A phenylalanine on one of the target's helices is the landmark of this site on structural protein P5, where hydrophobic side chains lie among charged ones. The binder is a helical minibinder of 63 residues. All structures and binding effects described here are computed, and none is measured.

Target sequence: MNTDKTARGIRNNNPGNIRWGDEWKGLLPEKQRTDKCFCQFRSAEYGIRAMIIILRNYQRKHGLNTINAIIQRWAPASENNTQAYIDSVALATGLAPDHVIDTGDSRFMMKILQAIIKHENGEQPYAFDVLVRAIKLAEEQ

Starting binder sequence: VGSLAEWRAEVERRGPTSPEEAQDAVLELFDELMRVSRRNGIDYDAIAAEAGRLFQESLERLQ

Predicted starting complex, target first:
């Protein structure tokens, strides 16, 4: 089946490729987990919700409020080509890397989410309503 | 914007002229309505569903 060529993050409903550690809402039960490194969620909305919470915590807890600062934390150079990632997100969003953003503003969050998902997975396959439901879930905590 | 009907009317009044403009308009009003939803009795699921519908309708007008 051609679905076996789908990016790992998309197959896992974890398009941010978040690693195991924290106990997120919507994780697959332990007996159903098949990926040893990356979280697996029961739906994409929960995987994207986790991304939103992480990104909002960067701003709230650490004052990280630019693409440059966010991506340096999200994809540190020890494991990534961080500058290429920053450039990719800046290009996709149309925002300068040092432009101050508010991750509590869904307009900015939506642009950043889609850019990160595209970079992580090579595509952004999720419809607007999936992304909005993820934002709603993050508000519910 | 305090209600779904007011939100729908405001998006229509703005008349966005691109997909990006439509997304921004819907999301700006989404944030406002989410903020006041508990006081207005509108649940979060209804808000999210309406955002999806308004965006799709705006895209259809643009084609």
């Amino acid at each position: 089946m051609n679905t076996d060529k789908t990016a790992r993050g998309i197959r896992n409903n974890n398009p941010g490729n978040i690693r195991w550690g924290d106990e997120w809402k919507g994780l697959l039960p332990e007996k159903q987990r098949t990926d040893k490194c990356f979280c697996q969620f029961r739906s994409a909305e929960y995987g994207i919700r986790a991304m939103i919470i992480i990104l909002r915590n960067y701003q709230r807890k650490h004052g990280l409020n630019t693409i440059n600062a966010i991506i340096q934390r999200w994809a540190p150079a020890s494991e990534n080509n961080t500058q290429a990632y920053i450039d990719s997100v800046a290009l996709a969003t149309g925002l300068a890397p040092d432009h101050v953003i508010d991750t509590g503003d869904s307009r900015f969050m939506m642009k950043i989410l889609q850019a990160i998902i595209k970079h992580e997975n090579g595509e952004q396959p999720y419809a607007f309503d999936v992304l909005v439901r993820a934002i709603k879930l993050a508000e519910e905590q | 914007v305090g209600s779904l009907a007011e939100w729908r009317a405001e998006v229509e009044r703005r008349g966005p002229t691109s997909p990006e403009e439509a997304q921004d308009a819907v999301l700006e009003l989404f944030d406002e309505l989410m903020r006041v939803s508990r006081r207005n009795g509108i649940d979060y699921d209804a808000i999210a569903a309406e955002a999806g519908r308004l965006f799709q309708e705006s895209l259809e007008r643009l084609q």

That phenylalanine, target Phe128, meets binder Gln23, Val26 and Leu27 from helix 2 and Phe55 from helix 3. Helix 2 also runs past target Ser106, Arg107, Met110 and Lys111, and both helices reach the target helix bearing Val132 and Lys136. Each mutant is compared with the parent, meaning the best design so far.

## Mutant 1: L27Q, D45E, F55E

Binder Leu27 rests against target Ser106, Arg107, Met110 and Phe128. Binder Asp45 forms a salt bridge with target Lys136, and Phe55 leans on target Phe128. Replacing them together is predicted to weaken binding greatly. No reliable complex emerges, so new contacts cannot be assigned. Polar groups around Phe128 are a plausible cause, since burying them costs hydration, but no substitution is tested alone.

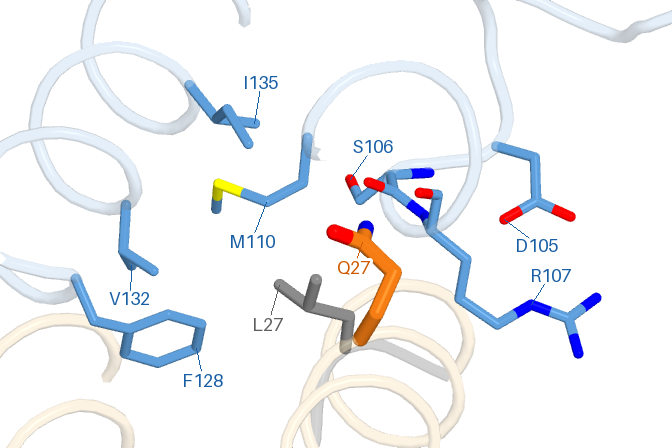
L27Q laid onto the parent's pose near target Ser106, Arg107, Met110 and Phe128, with the old side chain gray, the new one orange and target residues blue. These views use one predicted model apiece and draw its polar contacts as dashes; the text counts only contacts that most of the models share.

## Mutant 2: D24Y, E28D, F55E

Binder Asp24 touches target Arg107 and pairs with Lys111, Glu28 pairs with target Arg107, and Phe55 contacts target Phe128. Predicted binding is sharply reduced, again without a dependable pose. F55E is common to both mutants so far, which casts suspicion on a charge beside Phe128, though disturbed salt bridges could also contribute.

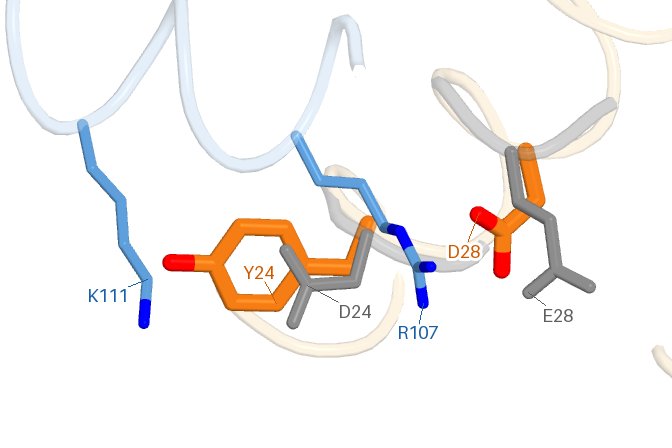
D24Y and E28D beside target Arg107 and Lys111.

## Mutant 3: Q23E, A48K, A51F

In the parent, Gln23 lies against target Met110 and Phe128, Ala48 against Lys136, and Ala51 against Val132. This mutant underperforms badly in silico. Glu23 keeps only Phe128, Lys48 still meets Lys136, and Phe51 merely grazes Val132. Binder Phe30 gains contact with Lys136, but Met34 and Tyr44 lose it, and the Asp24 salt bridge disappears. Larger residues at the alanine positions may shift the binder, though their effect cannot be separated from that of Q23E.

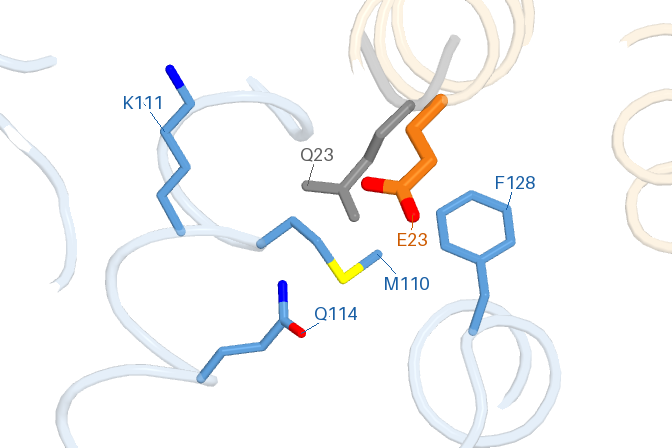
Q23E with target Met110, Lys111, Gln114 and Phe128.

## Mutant 4: E20D, A25L, Y44R

Binder Glu20 forms a salt bridge with target Lys111, Ala25 has no stable target contact, and Tyr44 lies across target Lys136, Glu139 and Glu140. The combination is predicted to strengthen binding greatly, and it becomes the parent.

Neither Asp20 nor Leu25 holds a target contact, and Arg44 keeps only Lys136. Binder Phe30 gains contact with Lys136, while Glu28 loses its salt bridge to target Arg107. These contacts do not explain the gain. Arginine may suit the nearby target glutamates electrostatically, or leucine may stabilize the binder, but the credit belongs to the set.

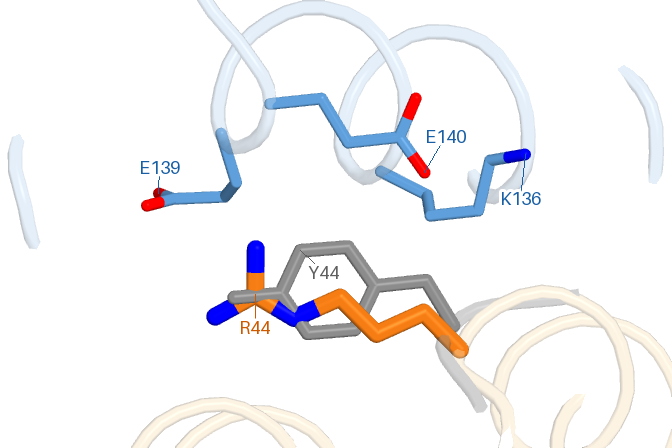
Y44R beside target Lys136, Glu139 and Glu140.

## Mutant 5: L27F

Binder Leu27 sits among target Ser106, Arg107, Met110 and Phe128. With phenylalanine there, predicted binding is reduced, so leucine stays. The ring keeps those neighbors and reaches target Ile135. Farther away, binder Phe30 and Ala48 lose contact with target Lys136 as Asp45 settles against it. The extra bulk may alter how the helices sit, outweighing the added reach.

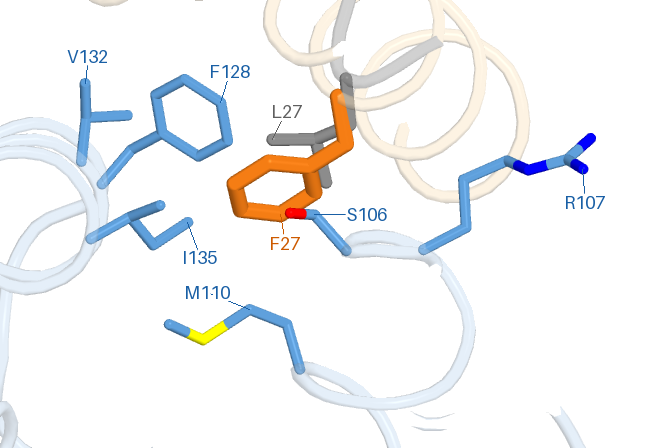
L27F among target Ser106, Arg107, Met110, Phe128 and Ile135.

## Mutant 6: D31E

Binder Asp31 rests on target Ser106 and hydrogen bonds to its backbone and side chain, close to the like charge of target Asp105. Lengthening it by one methylene is predicted to weaken binding severely. Glu31 retains the Ser106 interactions, but its acidic neighbor is now target Glu139. Repulsion there, or the cost of ordering a longer side chain for the same hydrogen bonds, may account for the loss.

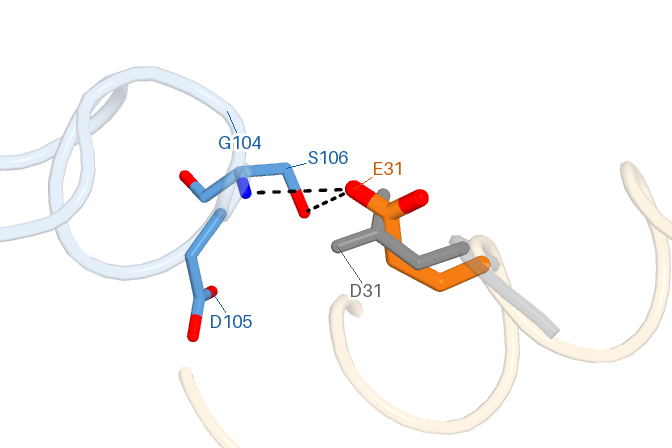
D31E next to target Gly104, Asp105 and Ser106.

## Mutant 7: S37A

Ser37, on binder helix 2, makes no lasting contact with the target. Predicted binding is essentially unchanged by alanine, and the parent is kept. Ala37 also stays clear of the target, suggesting that the hydroxyl contributes little.

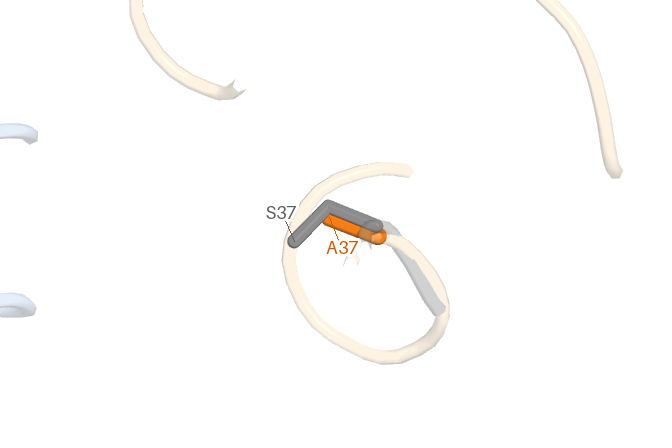
S37A, with no target residue near enough to draw.

## Mutant 8: V26I, L27Q, R35A

Binder Val26 touches target Phe128, Leu27 spans the patch from Ser106 across to Phe128, and Arg35 has no regular target partner. In silico, the mutant falls far below the parent and cannot be placed on the target with confidence. L27Q recurs from mutant 1, consistent with a polar amide being a poor fit beside Met110 and Phe128, although it is again accompanied by other changes.

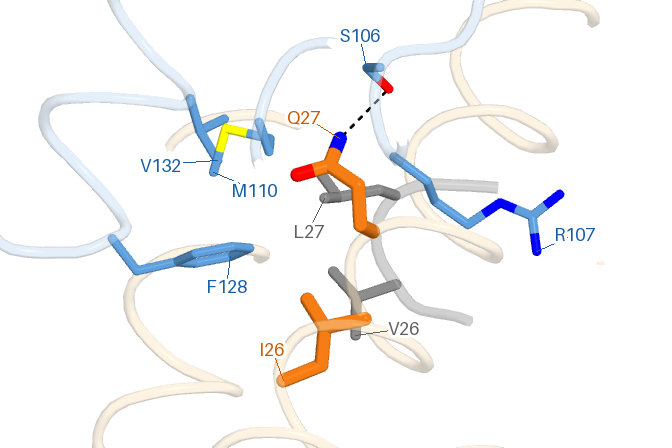
L27Q and V26I with target Ser106, Arg107, Met110 and Phe128.

## Mutant 9: W7F

Trp7 belongs to binder helix 1 and has no persistent target contact. The phenylalanine mutant outperforms the parent in silico, and W7F is carried forward. Phe7 does not engage the target either, so the contacts offer no explanation. A smaller ring might fit better within the binder and indirectly support its binding helices.

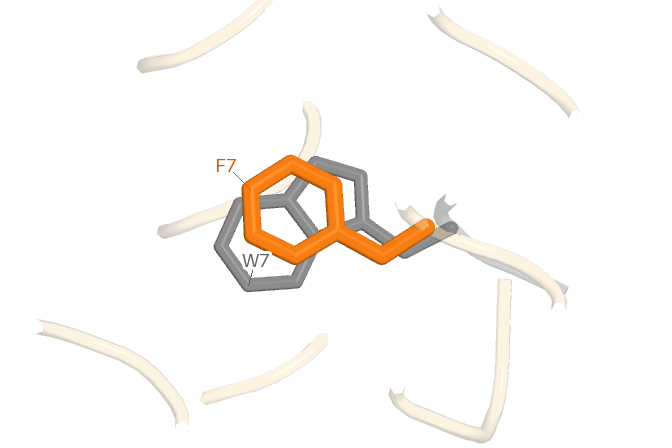
W7F, with no target residue within drawing range.

## Mutant 10: Q23A, L27F, F30W

Binder Gln23 and Leu27 share target Met110 and Phe128, with Leu27 also touching Ser106 and Arg107. Binder Phe30 covers target Val132 and Ile135. Predicted binding is greatly reduced, and no trustworthy pose results. L27F was already unfavorable alone in the previous parent. A larger ring one turn away may add crowding, while alanine at 23 offers less surface for packing.

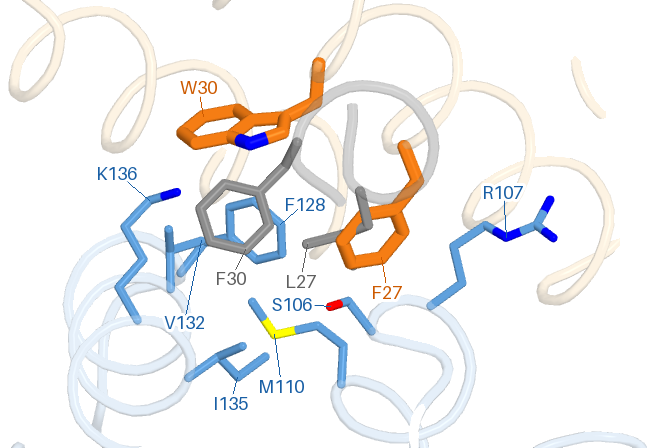
L27F and F30W with target Met110, Phe128, Val132 and Ile135.

## Mutant 11: V26I

Binder Val26 contacts target Phe128. Isoleucine leaves predicted binding about the same, so valine is retained. Ile26 meets the same ring, suggesting room for an extra carbon but little benefit from it. This also makes V26I an unlikely sole cause of the loss in mutant 8.

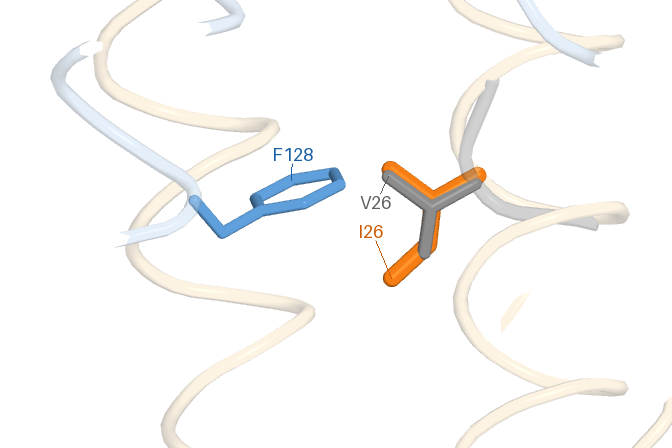
V26I against target Phe128.

## Mutant 12: R44W, A51F, F55W

Along binder helix 3, Arg44 touches target Lys136, Ala51 now only brushes Phe128 and Val132, and Phe55 rests on Phe128. Together the substitutions are predicted to weaken binding by a wide margin. Trp44 and Trp55 keep their predecessors' partners, while Phe51 hardly reaches Phe128. Binder Gln23 loses target Met110, Ala48 loses Lys136, and Asp45 moves away from Glu140. The combined bulk may keep the helices from seating closely.

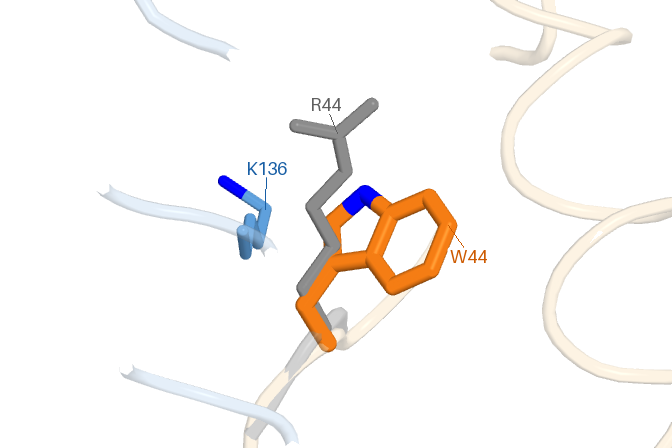
R44W beside target Lys136, with the parent laid onto the mutant's pose.

## Mutant 13: F55Y

Binder Phe55 makes an aromatic contact with target Phe128. Adding a hydroxyl has no appreciable effect on predicted binding, and the parent stands. Tyr55 preserves the contact, probably because the ring that does the packing is the same size.

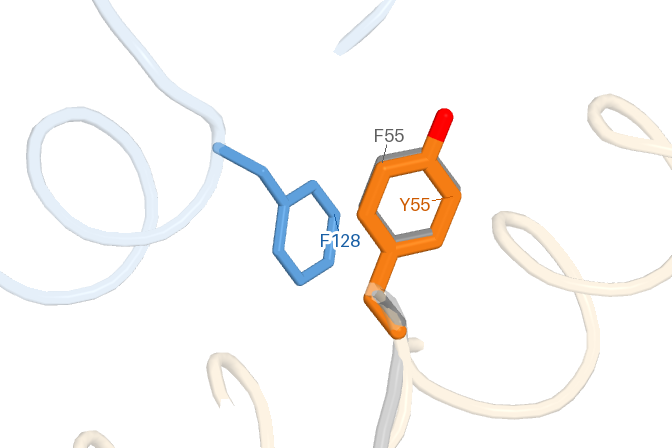
F55Y against target Phe128.

## Mutant 14: L27K, D45P, A48V

Binder Leu27 occupies the patch beside target Met110 and Phe128, while Asp45 and Ala48 meet target Lys136 through a salt bridge and packing, respectively. The mutant underperforms heavily in silico, and its placement is too uncertain to describe contacts. Lysine would bring charge into a hydrophobic spot, and proline would remove the salt bridge and might distort helix 3. Their shares of the loss are unknown.

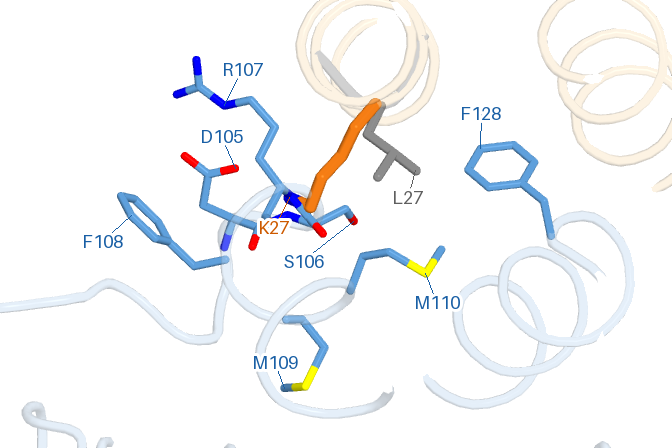
L27K laid onto the parent's pose, near target Ser106, Arg107, Met110 and Phe128.

## Mutant 15: L27I, R44Q, A48L

Binder Leu27 touches target Ser106, Arg107, Met110 and Phe128, and both Arg44 and Ala48 touch target Lys136. Predicted binding drops steeply. Ile27 keeps the same neighbors, Gln44 only skims Lys136, and Leu48 spreads over target Val132, Arg133 and Lys136. Meanwhile binder Phe30 loses target Ile135, Met34 loses Glu139, and Asp45 is no longer near Glu140. Leu48 may wedge this end of the interface open, though the lost charge at 44 or altered branching at 27 could also matter.

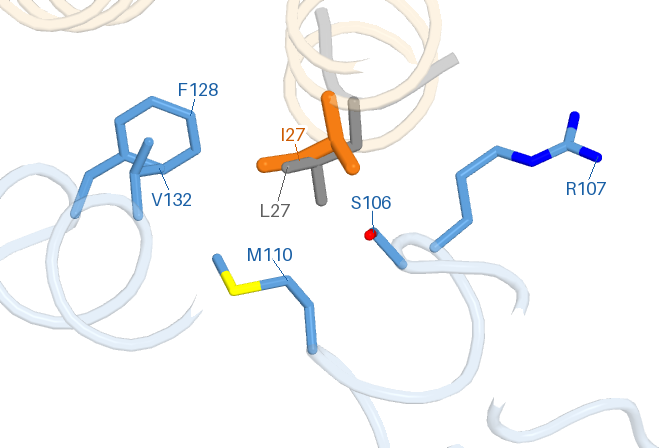
L27I among target Ser106, Arg107, Met110, Phe128 and Val132.

## Mutant 16: A51S

Binder Ala51 makes only glancing contact with target Phe128 and Val132. With serine, predicted binding is effectively unchanged, and alanine is kept. Ser51 touches the same residues just as lightly, which suggests that a small polar group is tolerated here.

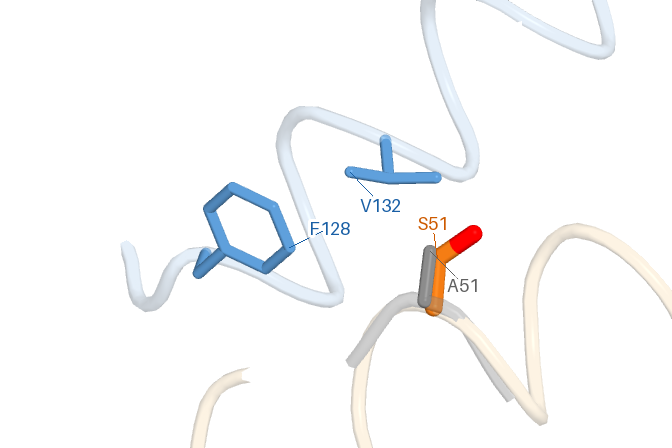
A51S near target Phe128 and Val132.

## The resulting design and what the site favors

The best design is mutant 9, which carries W7F, E20D, A25L and Y44R. Its predicted binding is far better than that of the starting binder, and its interface is modelled with confidence.

Final binder sequence: VGSLAEFRAEVERRGPTSPDEAQDLVLELFDELMRVSRRNGIDRDAIAAEAGRLFQESLERLQ

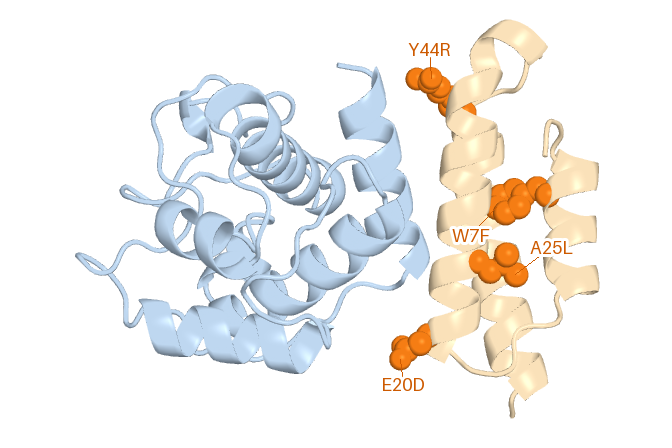
The final complex, with the target pale blue, the binder pale orange, and the W7F, E20D, A25L and Y44R side chains as orange spheres.

The predictions favor a binder that surrounds target Phe128 with uncharged, mostly hydrophobic side chains. Binder Gln23 and Leu27 link that ring to target Met110. Leucine is preferred to phenylalanine at 27, and every combination replacing it also fares poorly. Valine or isoleucine serves at 26, and phenylalanine or tyrosine at 55. Binder Phe30 and Met34 extend the packing over target Val132, Ile135, Lys136 and Glu139.

Among polar contacts, the clearest predicted preference is for the short Asp31 side chain against target Ser106. Binder Asp24 and Asp45 retain salt bridges with target Lys111 and Lys136, though neither is tested alone. Arg44 is favored as part of a set with Asp20 and Leu25, and the predicted gain from Phe7 makes positions outside the interface worth exploring.

The predictions argue against lengthening Asp31 and, on the weaker evidence of combined substitutions, against polar or charged residues at 27, an acid at 55, and bulk at 48 or 51. They favor keeping those last two positions small, with alanine at 48 and alanine or serine at 51.